Designing a minibinder against a Pseudonocardiaceae peptidoglycan-binding protein

A methionine on one of the target's strands sits beside a tyrosine and a lysine, bordered by loops rich in charged residues. This site belongs to a peptidoglycan-binding protein from Pseudonocardiaceae, and the sequence used may be one domain of it. All structures and binding effects here are inferred by computation, not observed.

Target: MGRVKGWVSDAAEFLGCAYGETDLIGVAQRANASDHPTGHALDIMVRGQKGDRIADCALANADELGVKYVIWEQRMNDGSGWSTMEDRGDDTANHYDHVHISFDERAGSGEPDLGRCA

Starting binder, 91 residues: QLSEETVKKMVDFIKYILKKFAKKVDSDSADQMEYLHLSAKKAYKEKDPKKQRSIYDTTAKDTIDLLAYLGKKSEEIRENYQIFSAFVANN

A model of the two together, with the target as the first chain:
Amino acid sequence: MGRVKGWVSDAAEFLGCAYGETDLIGVAQRANASDHPTGHALDIMVRGQKGDRIADCALANADELGVKYVIWEQRMNDGSGWSTMEDRGDDTANHYDHVHISFDERAGSGEPDLGRCA
Amino acid sequence: QLSEETVKKMVDFIKYILKKFAKKVDSDSADQMEYLHLSAKKAYKEKDPKKQRSIYDTTAKDTIDLLAYLGKKSEEIRENYQIFSAFVANN
Repeated sequence: MGRVKGWVSDAAEFLGCAYGETDLIGVAQRANASDHPTGHALDIMVRGQKGDRIADCALANADELGVKYVIWEQRMNDGSGWSTMEDRGDDTANHYDHVHISFDERAGSGEPDLGRCA
Repeated sequence: QLSEETVKKMVDFIKYILKKFAKKVDSDSADQMEYLHLSAKKAYKEKDPKKQRSIYDTTAKDTIDLLAYLGKKSEEIRENYQIFSAFVANN
């Protein structure tokens, strides 16, 4: 995963362990790039219903994990509901092959709860 | 101090940026433009003045930061950075 903030690493462990995903791409370079203001992110490589579950679990624990928004299957959710993004022309660009999770610059409140996840 | 007109102008500006530049920049920046547009609309719809101010200030700062970053590589975006920074400074 490279160098990431502690709460990004905690989120990767929580979601990876919960859903058995070991193919996680941390984005420490993006998160720590001196010129890039997007903050920290995690890409979890999945397709289909498993991605639905991971995205929903991350959103259900957004405050605890420090999640700013989730992108999945050409839709973005910042905690206020899913909103369709513009089509970017391919599966990877439209987020059909991974769940993208962007995090706040501050740690979440901690103690995410698997009981909120299906 | 935060008028409906001011917040609407921010929404319209970010929508313009998204439509003009999202396909010309890296994926992460385009994602952030989408997020900032949603955030601006939340500020516009927020009825609690204290919460509205907080959302507006955060959205404005993050938009300035993104445009400053992208403006290092694009003269056209740098012009928009300057316009938006002046708008924020006057409100």

The binder's helix 2 initially lays Y35 against the target's K68, Y69, M76 and D78, with charged residues to either side. Helix 3 rests the binder's own Y69 on the target's D35, H36 and P37. Each trial makes substitutions in the incumbent, the best design so far, and they carry forward only if the result ranks better.

Trial 1, D26E+E34D+Y35A, ranks far worse. Binder A35 keeps the target's Y69 and M76 but no longer reaches K68 or D78. The shorter D34 trades a hydrogen bond to the target's E86 backbone for a salt bridge with R88, and loop residue E26 makes no lasting contact. Losing the ring is a plausible cause, though it is not isolated.

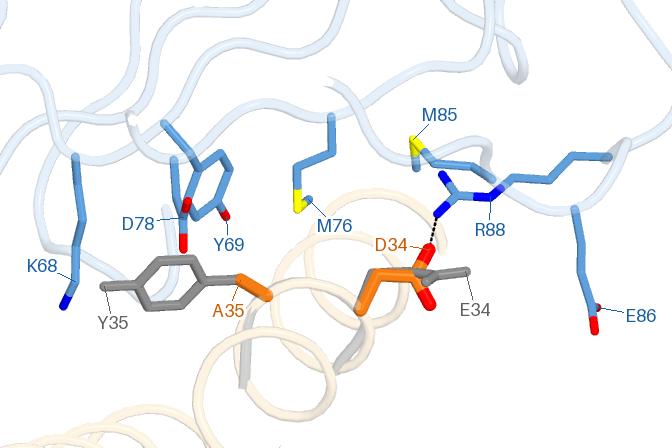
E34D and Y35A near target K68, Y69, M76, D78, E86 and R88, with old side chains gray, new ones orange and target residues blue. Throughout, dashed lines are the polar contacts of just the one model drawn; only those that persist from model to model count as bonds in the text.

Trial 2, Q32H+Y35R+Y69R, is expected to hurt. Binder R35 puts a positive charge beside the target's K68, probably an unfavorable pairing, and R69 lets go of the D35–P37 loop. Binder H32 shifts from the target's T38 to P37.

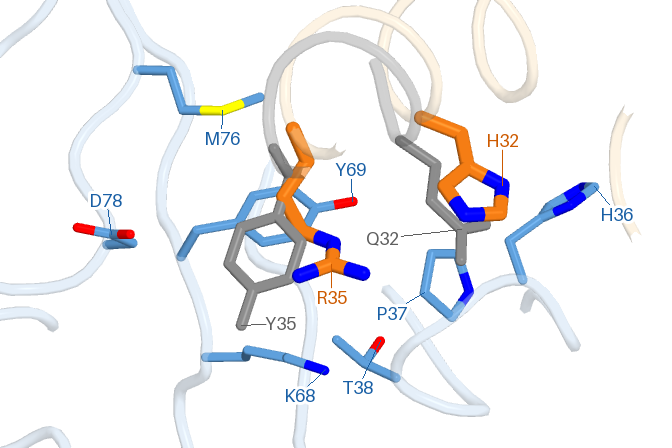
Y35R and Q32H with target P37, T38, K68, Y69 and M76.

Trial 3, S29Q+A30D, ranks about level, so the incumbent stays. These helix 2 positions only graze the target's H36 and R88 beforehand, and neither new side chain forms a firm contact.

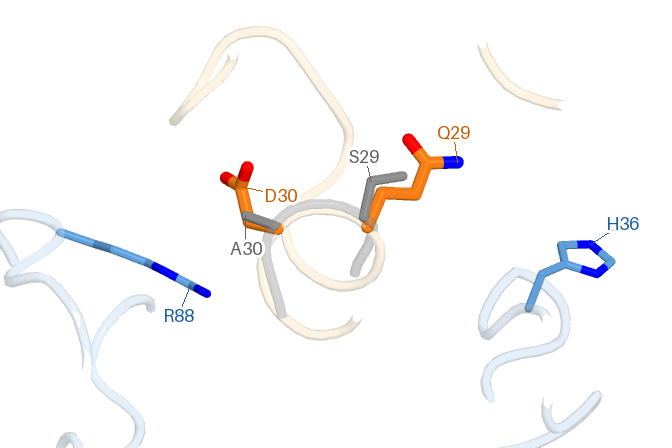
S29Q and A30D with target H36 and R88.

Trial 4, A30K+Y35K+L66V, is far less likely to bind, by the model. No reliable bound arrangement emerges, so contacts cannot explain the result. Lysines near the target's R88 and K68 might be repelled, and valine offers its P37 less surface than leucine.

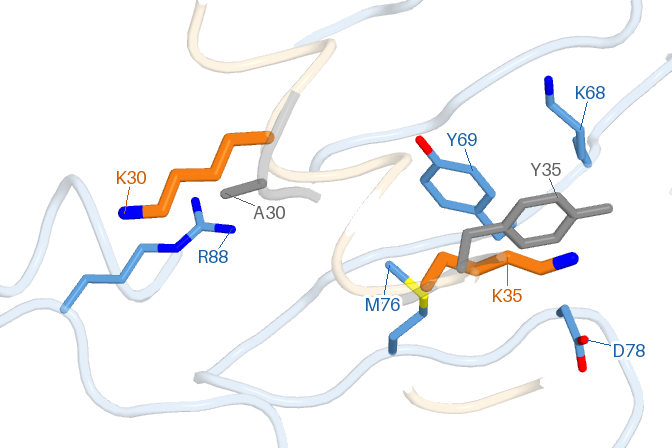
Y35K and A30K with target K68, Y69, M76, D78 and R88.

Trial 5, Y69W+K72P, leaves the ranking essentially unchanged and is not kept. Binder W69 covers the same target loop as tyrosine and adds a hydrogen bond to the D35 backbone, while P72 gives up the salt bridge to D35. The effects may cancel, or both may be small.

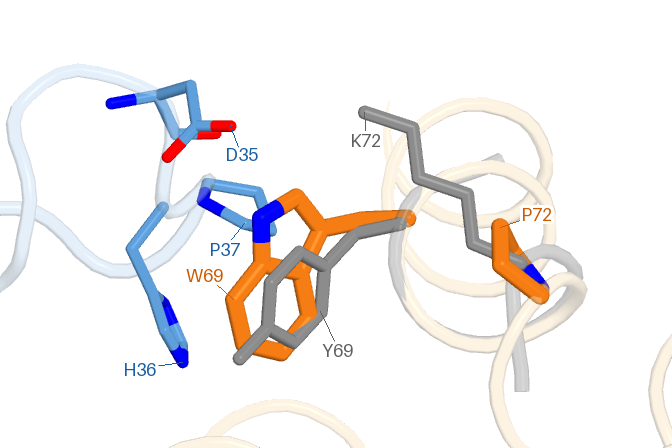
Y69W and K72P with target D35, H36 and P37.

Trial 6, Y56F+D65K, ranks better and becomes the incumbent. Both lie in helix 3, where position 56 stays off the target and 65 only brushes its P37. Elsewhere, hydrogen bonds appear from binder D28 to target N32 and from binder Q32 to target K68. The substituted residues' own contacts do not explain the gain.

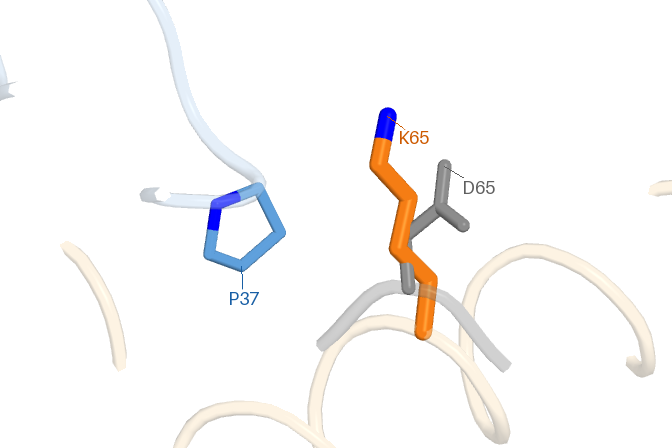
D65K with target P37.

Trial 7, D28A+Y35K, is expected to hurt greatly. Binder A28 rests on the target's H36, without the links to R30 and N32. Binder K35 forms a salt bridge with the target's D78 but loses K68, which suggests that a charge pair here does not make up for the ring and the acid removed.

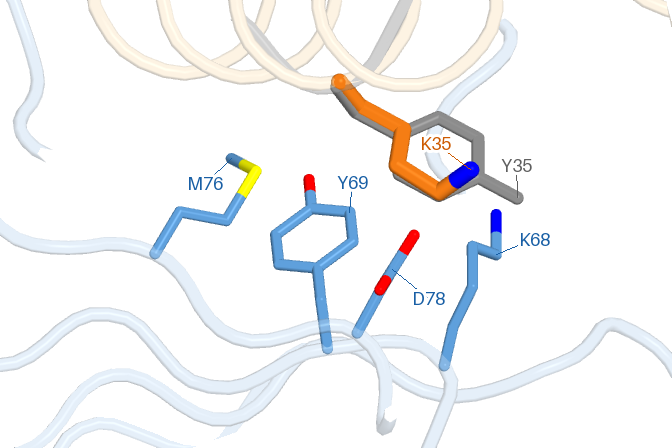
Y35K with target K68, Y69, M76 and D78.

Trial 8, K23R+D28E+L38A, ranks worse. Binder R23, in helix 1, gains a salt bridge to the target's D87, and E28 keeps the one to R30. The small A38, however, loses leucine's packing on the target's M76 and S83. That loss, with some lapsed polar contacts, may outweigh the new bridge.

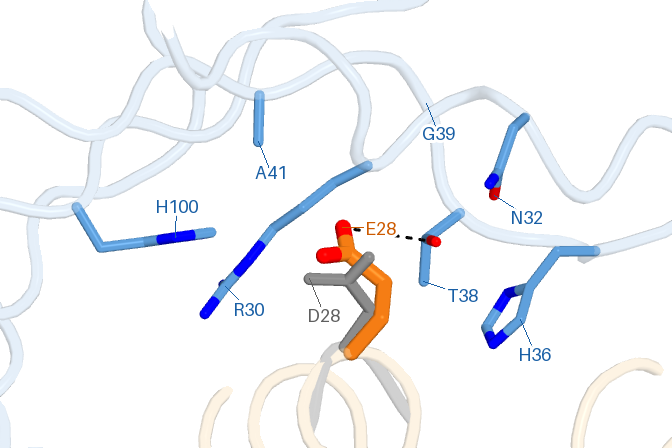
D28E with target R30, N32, H36 and T38.

Trial 9, L18T+K23R, makes no appreciable difference, and the incumbent stands. Binder R23 hydrogen-bonds to the target's D87 backbone and lies against R88, while T18 loses leucine's contact with E86. Helix 1 seems to exchange one peripheral contact for another.

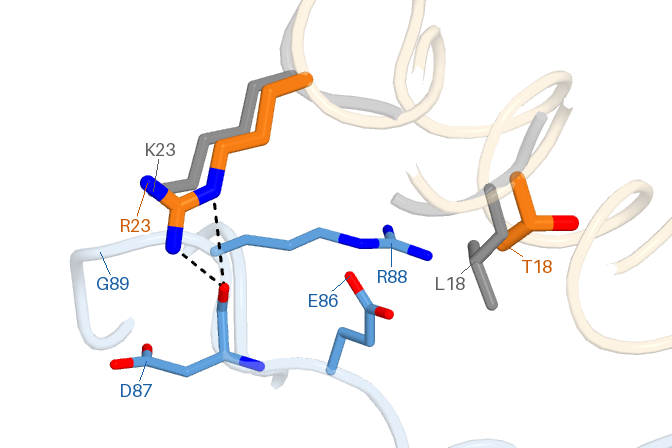
K23R and L18T with target E86, D87 and R88.

Trial 10, K19N+Y35M, ranks far below the incumbent. Binder N19 cannot keep lysine's salt bridge to the target's E86, which now has the binder's acidic E34 close by. Binder M35 meets the target's Y69 and M76 but misses K68 and D78, so a flexible hydrophobic chain appears a poor substitute for a flat ring.

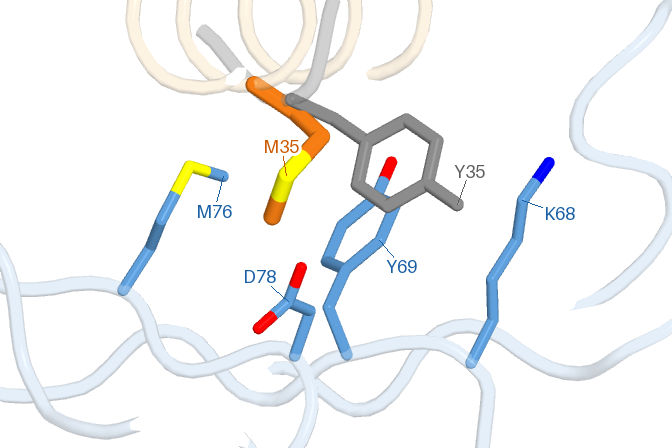
Y35M with target K68, Y69, M76 and D78.

With D28E+D31Y in trial 11, the design is much less likely to bind, by the model. Binder Y31 lies against the target's I71, M85 and H95 but sacrifices the salt bridge to R88. Binder E28 leaves the target's R30 to hydrogen-bond with Y69 and H100. The new contacts, including bridges elsewhere, apparently do not replace the original pairings with the arginines.

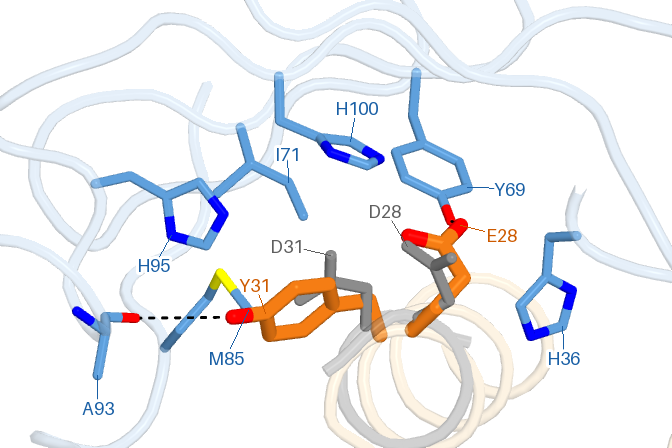
D31Y and D28E with target H36, Y69, I71, M85, H95 and H100.

Trial 12, D28H+Y35Q, is expected to hurt. Binder H28 exchanges the target's R30 and N32 for H36 and a hydrogen bond to T38. Binder Q35 reaches only the target's Y69 and M76. Either the missing acid or the missing ring could be responsible.

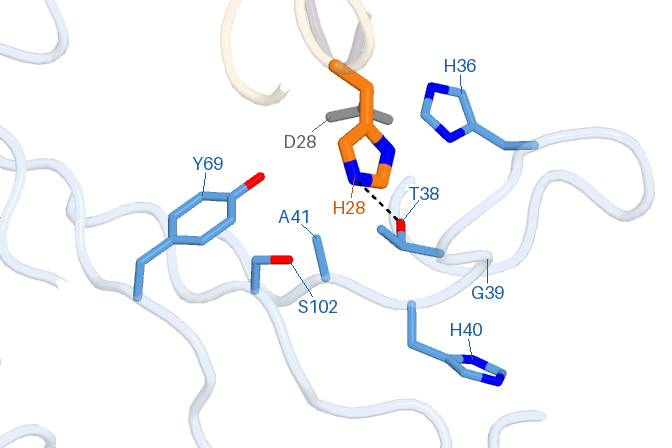
D28H with target H36, T38 and Y69.

Trial 13, Q32D+K42H, is expected to help and becomes the incumbent. Binder D32 stays against the target's T38 and moves its hydrogen bond from K68 to Y69. Binder H42 replaces a salt bridge to the target's D78 with hydrogen bonds to D78 and S80. Binder K65 also pairs with the target's E105, though some other polar contacts lapse. Shorter polar side chains may fit these spots better, but the credit cannot be divided.

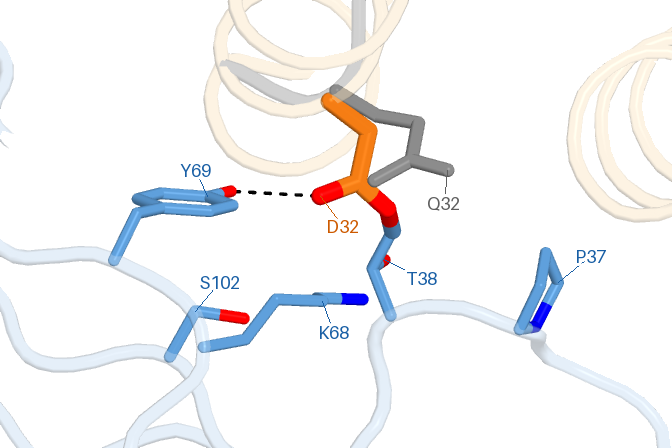
Q32D with target T38, K68 and Y69.

Trial 14, H42M+Y69N+K72E, ranks far worse. Binder M42 cannot make histidine's hydrogen bonds to the target's D78 and S80. Binder N69 touches only the target's P37, and E72 puts an acid where lysine paired with D35. Weakening two edges of the interface at once probably explains the drop.

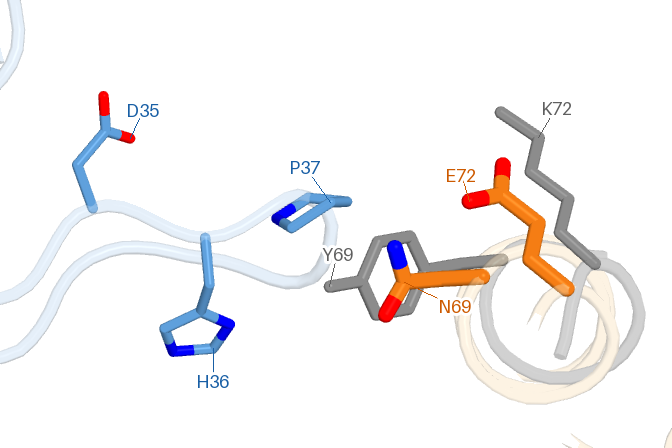
Y69N and K72E with target D35, H36 and P37.

After L18F+Y35F+S54E in trial 15, the design is more likely to bind, by the model, and takes over as incumbent. Binder F35 retains tyrosine's contacts with the target's K68, Y69, M76 and D78, suggesting that the hydroxyl is dispensable. Binder F18 settles against the target's E86, while E54 stays off the interface. Salt bridges also form from binder K19 to target E86 and from binder E34 to target R88.

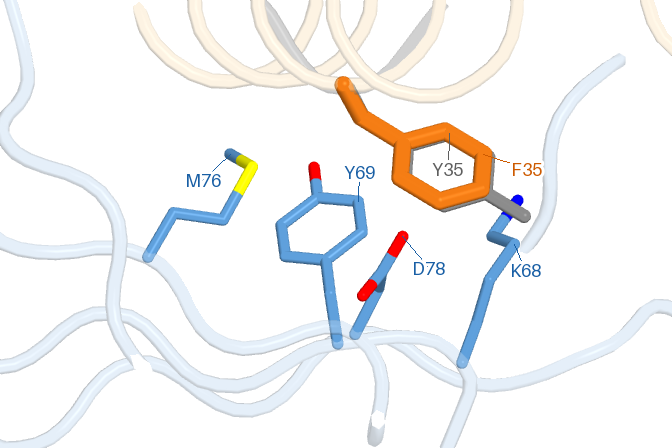
Y35F with target K68, Y69, M76 and D78.

Trial 16, E34D+Y69D, is expected to hurt badly. Binder D34 keeps the target's M85 and R88 but, as in trial 1, loses the E86 backbone hydrogen bond, probably for lack of reach. Binder D69 retains only the target's P37, abandoning H36 and the like-charged D35.

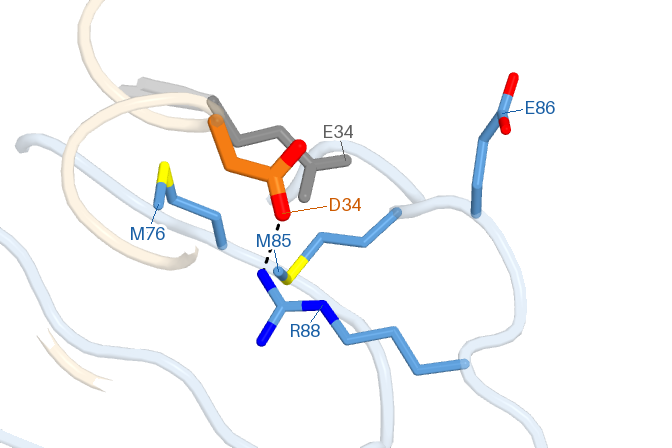
E34D with target M85, E86 and R88.

Trial 17, F18I+F35Q, ranks much worse. Binder I18 hardly reaches the target's E86, and Q35 again loses K68 and D78. The bridge from binder E34 to target R88 also disappears. This fits a preference for a ring at 35, although position 18 may contribute.

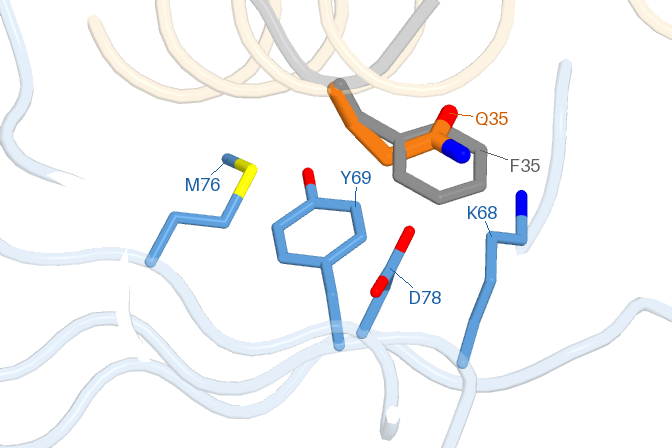
F35Q with target K68, Y69, M76 and D78.

The best design overall comes from trial 15 and carries L18F+Q32D+Y35F+K42H+S54E+Y56F+D65K. It ranks far better than the start, and its interface is predicted with confidence.

Final binder: QLSEETVKKMVDFIKYIFKKFAKKVDSDSADDMEFLHLSAKHAYKEKDPKKQREIFDTTAKDTIKLLAYLGKKSEEIRENYQIFSAFVANN

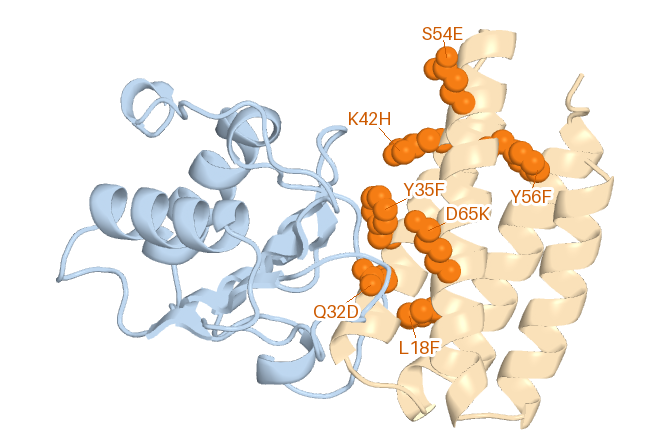
The final complex, with the target pale blue, the binder pale orange and side chains that differ from the start as orange spheres.

The predictions favor a binder whose helix 2 sets an aromatic ring at position 35 across the target's K68, Y69, M76 and D78, with leucine at 38 beside M76. Around that core they favor acids: D28 near the target's R30, D31 paired with R88, D32 bonding to T38 and Y69, and E34 long enough to reach the E86 backbone. At the edges, they favor binder H42 at the target's D78 and S80, F18 and K19 at E86, K65 near E105, and tyrosine or tryptophan at 69 over the D35–P37 loop.

They disfavor non-aromatic residues at binder positions 35 and 69, shorter side chains at 34 and 38, and losing the acid at 28 or 31. Every trial combines substitutions, so these preferences are inferences, best supported at position 35.